# Designing a minibinder for a DinB-like protein

The target is a DinB-like domain-containing protein from Calditrichota, or possibly one domain of it. Its site is mostly helical, with contributions from loops and strands, and mixes hydrophobic patches with polar and charged side chains.

Target sequence: MNEVYRKSLIKNIEENFKDFQSILYSLQQKDSEENRSSSDTLRDFFTTLMAVEEDVFEMRLKKIIDRENPYLPAIIPDKIKRQNYYDDGTLQEVIEKFLEQKKKLIKFLLNVPYGSWEKTGFHEVEGHVTFEEFIRRMIRNDKLNMSQIRDKYIKIDTDK

Starting binder, 63 residues: MTEEEKIKKMAEELSKNPLFNAFALEVIKIAKKNPEKGKEYLEELIEVLKKEDPELAERVLSI

Here is the predicted structure of the unmutated complex.
Amino acid sequence: MNEVYRKSLIKNIEENFKDFQSILYSLQQKDSEENRSSSDTLRDFFTTLMAVEEDVFEMRLKKIIDRENPYLPAIIPDKIKRQNYYDDGTLQEVIEKFLEQKKKLIKFLLNVPYGSWEKTGFHEVEGHVTFEEFIRRMIRNDKLNMSQIRDKYIKIDTDK
Amino acid sequence: MTEEEKIKKMAEELSKNPLFNAFALEVIKIAKKNPEKGKEYLEELIEVLKKEDPELAERVLSI
Repeated sequence: MNEVYRKSLIKNIEENFKDFQSILYSLQQKDSEENRSSSDTLRDFFTTLMAVEEDVFEMRLKKIIDRENPYLPAIIPDKIKRQNYYDDGTLQEVIEKFLEQKKKLIKFLLNVPYGSWEKTGFHEVEGHVTFEEFIRRMIRNDKLNMSQIRDKYIKIDTDK
Repeated sequence: MTEEEKIKKMAEELSKNPLFNAFALEVIKIAKKNPEKGKEYLEELIEVLKKEDPELAERVLSI
């Protein structure tokens, strides 16, 4: 792992952060009645994104840094959804919490030495997986989720 | 279509639910090295998907 490549991965995460901010701005500019009718579904979507980032990506990344080749159990998706009981906020409040969580994760990543990005965990099913590989998966996961949000909840009025 | 191609298509469809997106790539990576393990993991995810999103589960199983 070299410093230029590490910086490019962090830059991709920062770009994803900015893209999620753009989604928030797009939602604020749409008809309030239309946004309100979609609000519960989008709030649940972002709550799910926060839970997955914390329990799948951040947990594994921090274990790999804190331990030598830690065991990473396979995760059962339905248990992830049950951990978040702070989902009573407005859609804007939930998206702002998601952005703050991602900002803290970026700050954490900036403090990880570049040599540590080659450290591994032992995934129950896959075997050895590097810190860097989990970062690449997180970046891809964000891009796919943003595409779904834009396609299903935002693009209704893009042709106007 | 090959079994690996089928597993990939099923995983791609699975990823349309945001709770499952992160695991679709894991299935694909596992199946490249060991198709039997990839299939077993995918089947476990589909069982959870049947509870979470039954219509999507039917689409995945029809592939």

Every structure and effect described here comes from computational prediction, and none is measured. Each mutant is made from and compared with the reference, the best design so far, and only improvements are carried forward.

## Mutant 1

Problem: Does isoleucine in place of Leu19 undermine what the starting binder does well?

Solution: Yes, predicted binding weakens. From a binder loop, leucine rests against target Thr48, Pro77 and Ile80, whereas isoleucine reaches only Thr48. Branching closer to the backbone probably suits this space less well.

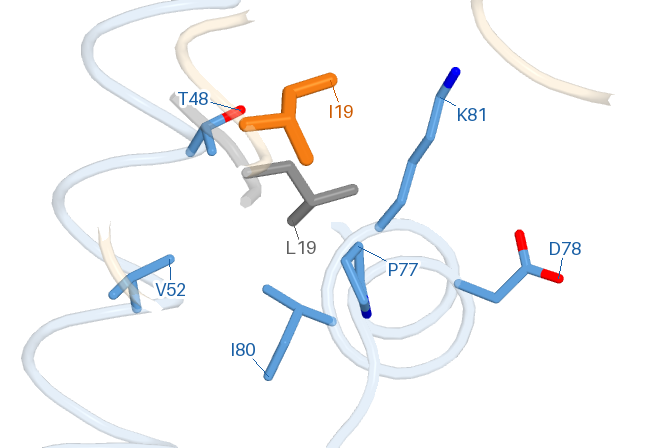
Isoleucine (orange) in place of Leu19 (gray), with target residues including Thr48, Pro77 and Ile80 in blue. Only one of the repeated predictions is pictured each time, with dashes for its possible hydrogen bonds; some don't hold up in repeat predictions, and the text doesn't count them.

## Mutant 2

Problem: Tell me whether isoleucine in place of Leu25 affects binding.

Solution: It seems to: predicted binding improves, and this mutant becomes the reference. On binder helix 2, leucine meets only target Arg140, while isoleucine also reaches Arg137 and Asn141. Binder Lys29 also settles against target Arg137, away from the like-charged Arg136. Either change may contribute.

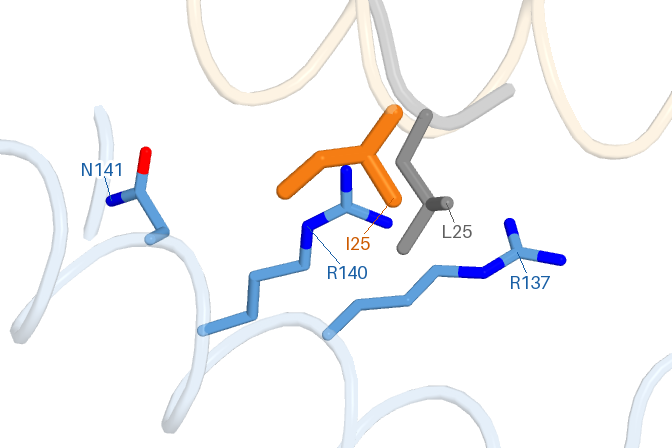
Isoleucine in place of Leu25, with target Arg137, Arg140 and Asn141.

## Mutant 3

Problem: Does aspartate in place of Ala22 improve binding, or is it a liability?

Solution: It is predicted to be a severe liability. This helix 2 alanine sits against target Phe57, and its backbone hydrogen-bonds to target Asn141. The mutant cannot be placed reliably, but burying a larger, charged group beside an aromatic ring is plausibly costly.

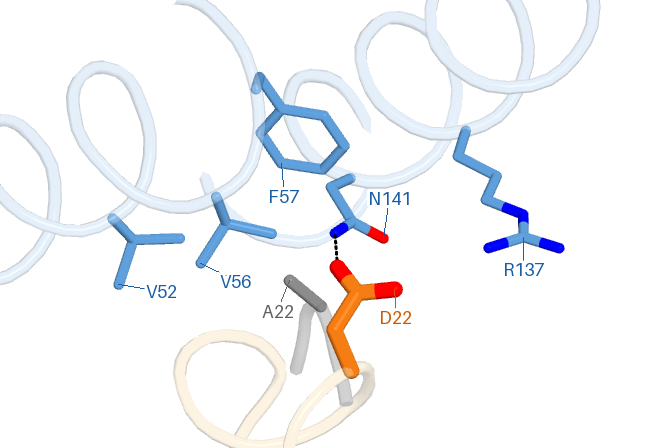
Aspartate in place of Ala22, with target Val56, Phe57 and Asn141.

## Mutant 4

Problem: Does valine in place of Leu19 undermine the reference?

Solution: Yes, modelled binding suffers. Leucine now touches target Thr48, Pro77, Ile80 and Arg82. The shorter valine loses Ile80, and binder Pro18 leaves target Thr48. Valine branches early, as isoleucine does, suggesting that this loop position needs leucine's shape as well as its hydrophobicity.

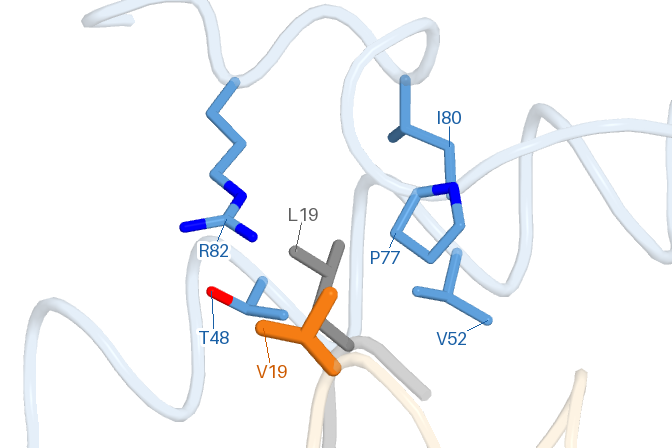
Valine in place of Leu19, with target Thr48, Pro77, Ile80 and Arg82.

## Mutant 5

Problem: Tell me whether arginine in place of Glu52 affects binding.

Solution: It seems to: computed binding weakens. The charge reversal on binder helix 3 trades a salt bridge with target Arg82 for one with target Asp78, and binder Leu19 loses touch with Arg82. The original bridge may help hold that arginine against the leucine.

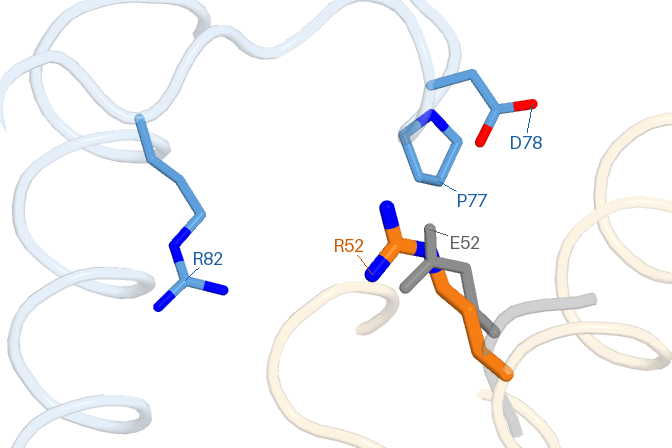
Arginine in place of Glu52, with target Asp78 and Arg82.

## Mutant 6

Problem: Does alanine in place of Lys29 improve binding, or is it a liability?

Solution: It improves predicted binding and joins Ile25 in the reference. This helix 2 position gives up a salt bridge to target Glu133 and most of its contact with Arg137. Elsewhere, binder Phe23 gains target Ile76 and binder Tyr41 hydrogen-bonds to the target's Ile75 backbone, though binder Pro18 leaves target Thr48. Trimming the lysine may let the binder settle better.

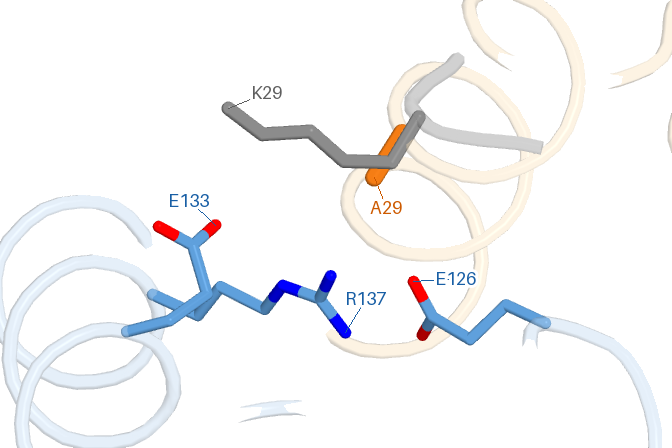
Alanine in place of Lys29, with target Glu126, Glu133 and Arg137.

## Mutant 7

Problem: Does leucine in place of Ile25 undermine what the reference does well?

Solution: No, it is predicted to keep pace, so Ile25 stays. Leucine now matches isoleucine's contacts with target Arg137, Arg140 and Asn141, although binder Phe23 and Tyr41 lose their recent gains. Isoleucine's earlier advantage may depend on having Lys29 nearby.

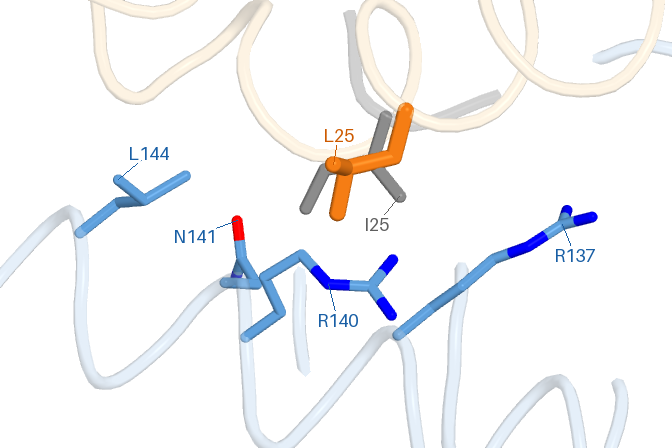
Leucine in place of Ile25, with target Arg137, Arg140 and Asn141.

## Mutant 8

Problem: Tell me whether methionine in place of Phe20 affects binding.

Solution: It doesn't appear to in the prediction. Either side chain lies against target Pro77 from binder helix 2, so an aromatic ring seems unnecessary. Binder Leu19 loses target Ile80 without evident cost, suggesting that this contact alone does not explain the preference for leucine there.

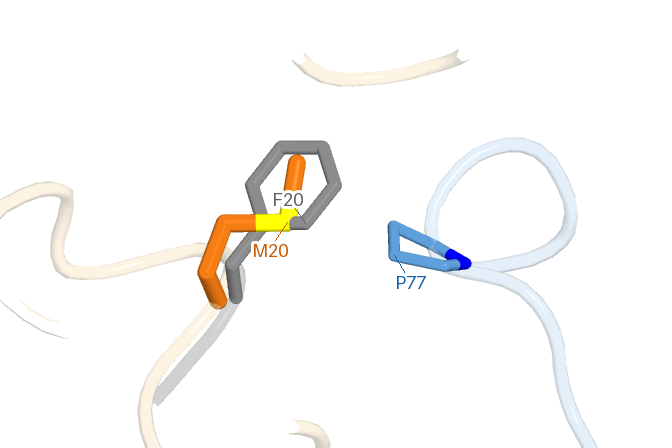
Methionine in place of Phe20, with target Pro77.

## Mutant 9

Problem: Does tyrosine in place of Asn21 improve binding, or is it a liability?

Solution: It is a liability, with far weaker predicted binding. The helix 2 asparagine hydrogen-bonds to target Asn145. Tyrosine instead leans on target Leu144 and Asn145 and bonds to Gln148. Its ring is probably too bulky for this close polar contact.

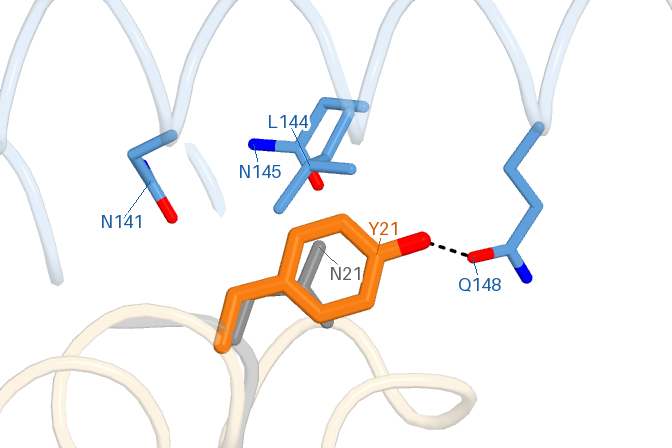
Tyrosine in place of Asn21, with target Leu144, Asn145 and Gln148.

## Mutant 10

Problem: Does arginine in place of Ile25 undermine the reference?

Solution: No, modelled binding keeps pace. Arginine loses target Asn141 but still lies along Arg137 and Arg140, despite the latter's like charge. Binder Pro18, Asn21 and Glu26 gain contacts while Phe23 and Tyr41 lose some, so the changes may cancel.

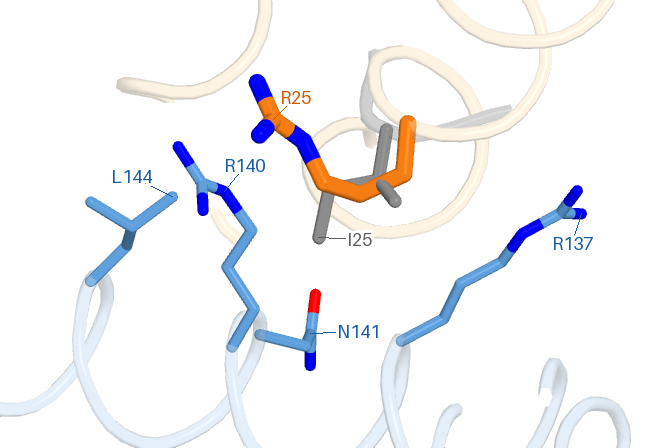
Arginine in place of Ile25, with target Arg137, Arg140 and Asn141.

## Mutant 11

Problem: Tell me whether arginine in place of Ile30 affects binding.

Solution: It seems to: predicted binding weakens. Both side chains reach target Val125 and Glu126 from binder helix 2, so the direct contacts do not explain the result. Binder Glu26 does lose its hydrogen bond to target His123, which may account for the cost.

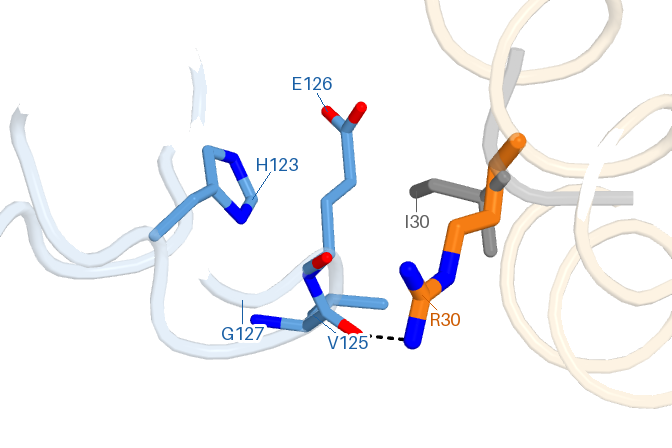
Arginine in place of Ile30, with target His123, Val125 and Glu126.

## Mutant 12

Problem: Does leucine in place of Pro18 improve binding, or is it a liability?

Solution: Neither; the mutation is computed to be neutral. Both residues touch target Phe45 from the binder loop, where either nonpolar shape seems adequate. A new salt bridge between binder Lys33 and target Glu126 brings no net gain.

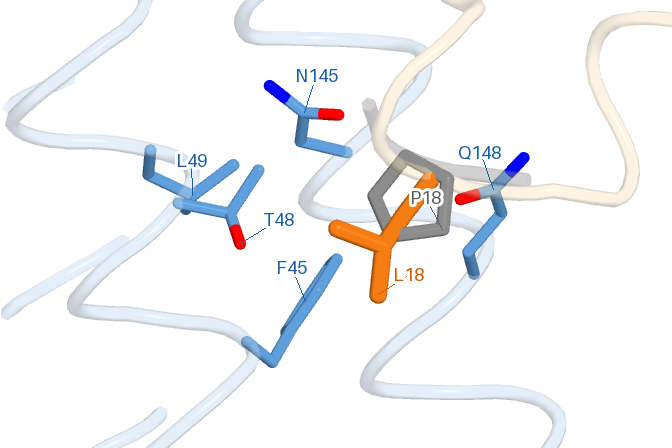
Leucine in place of Pro18, with target Phe45, Thr48 and Leu49.

## Mutant 13

Problem: Does alanine in place of Lys37 undermine the reference?

Solution: No, predicted binding holds level. The helix 3 lysine rests on target Val125, which alanine only grazes. That contact apparently contributes little.

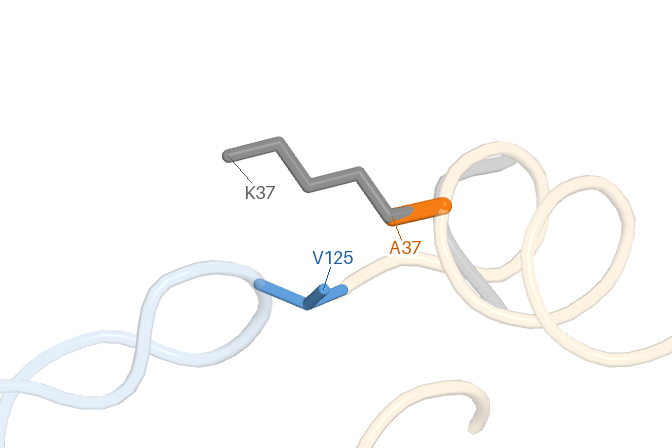
Alanine in place of Lys37, with target Val125.

## Mutant 14

Problem: Tell me whether leucine in place of Val48 affects binding.

Solution: It is not expected to. On binder helix 3, valine meets target Ile76 and Asp78, and leucine adds Pro77. This target loop seems to accept the extra bulk without rewarding it.

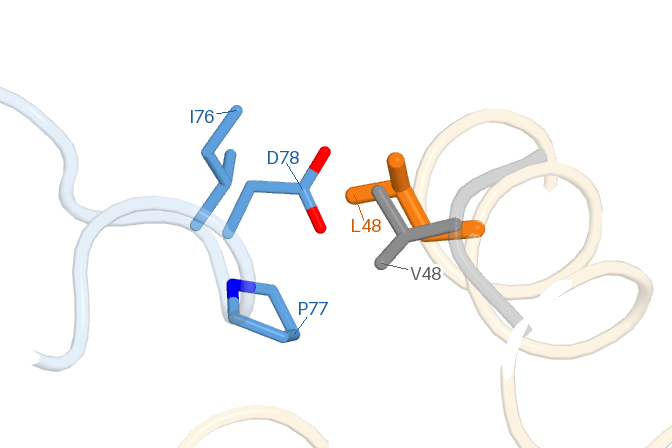
Leucine in place of Val48, with target Ile76, Pro77 and Asp78.

## Mutant 15

Problem: Does glutamine in place of Lys16 improve binding, or is it a liability?

Solution: Neither; the prediction is neutral. The helix 1 lysine only brushes target Gln148 and Lys152. Glutamine hydrogen-bonds to Lys152 through its own backbone, but a bond at the rim probably competes with water and adds little.

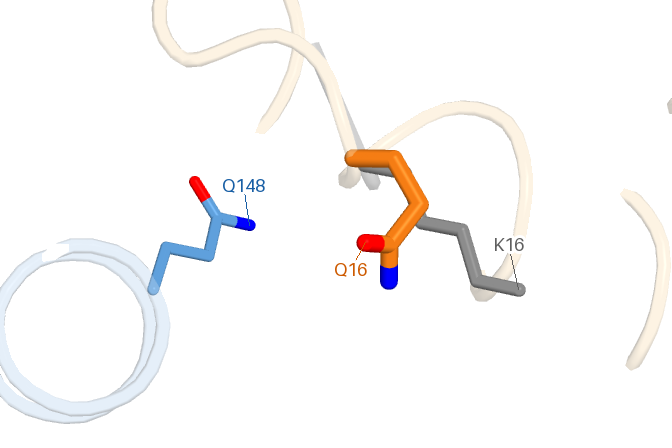
Glutamine in place of Lys16, with target Gln148.

## Mutant 16

Problem: Does serine in place of Asn21 undermine what the reference does well?

Solution: No, it builds on it: predicted binding improves, and the mutation is kept. In the reference, asparagine hydrogen-bonds only to target Asn145, while serine bonds to both Asn141 and Asn145. Binder Lys16, Pro18 and Glu26 gain contacts as Ser15, Phe23 and Tyr41 lose some. The small hydroxyl side chain probably fits this target helix more snugly.

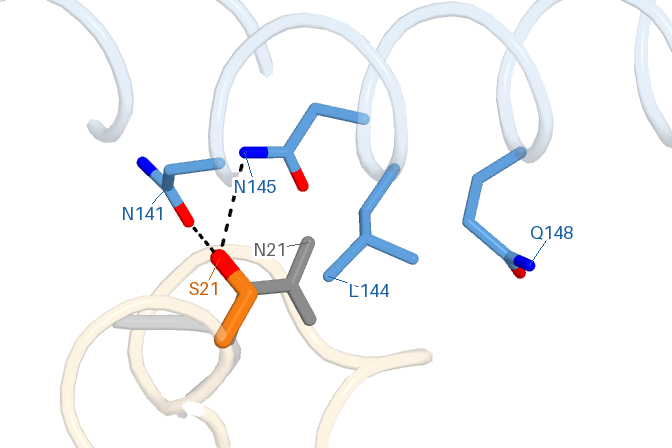
Serine in place of Asn21, with target Asn141 and Asn145.

## What this target wants

The best design carries serine in place of Asn21, isoleucine in place of Leu25 and alanine in place of Lys29. It is predicted to bind far better than the start, with a confidently modelled interface.

Final binder: MTEEEKIKKMAEELSKNPLFSAFAIEVIAIAKKNPEKGKEYLEELIEVLKKEDPELAERVLSI

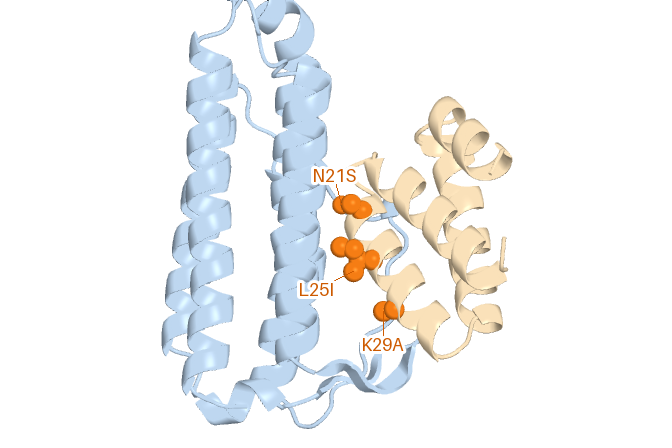
The final complex, with the target pale blue, the binder pale orange and the mutated side chains as orange spheres.

The predictions favor an interface carried by binder helix 2 and the loop before it. They prefer leucine at position 19, a small polar residue at 21 facing target Asn141 and Asn145, and alanine at 22 against target Phe57. Further along, alanine beats lysine at 29 and isoleucine beats arginine at 30. With Ala29 present, position 25 accepts isoleucine, leucine or arginine. On helix 3, Glu52 is favored opposite target Arg82.

Binder Phe23 covers target Val56, Ile75, Pro77 and Ile80, and binder Glu26 pairs with target Arg60 and His123. Both look central, though neither is tested by mutation. Binder positions 16, 18, 20, 37 and 48 each tolerate the one substitution tried.

The predictions argue most strongly against aspartate at 22 and tyrosine at 21, and also against early-branching side chains at 19 and arginine at 30 or 52.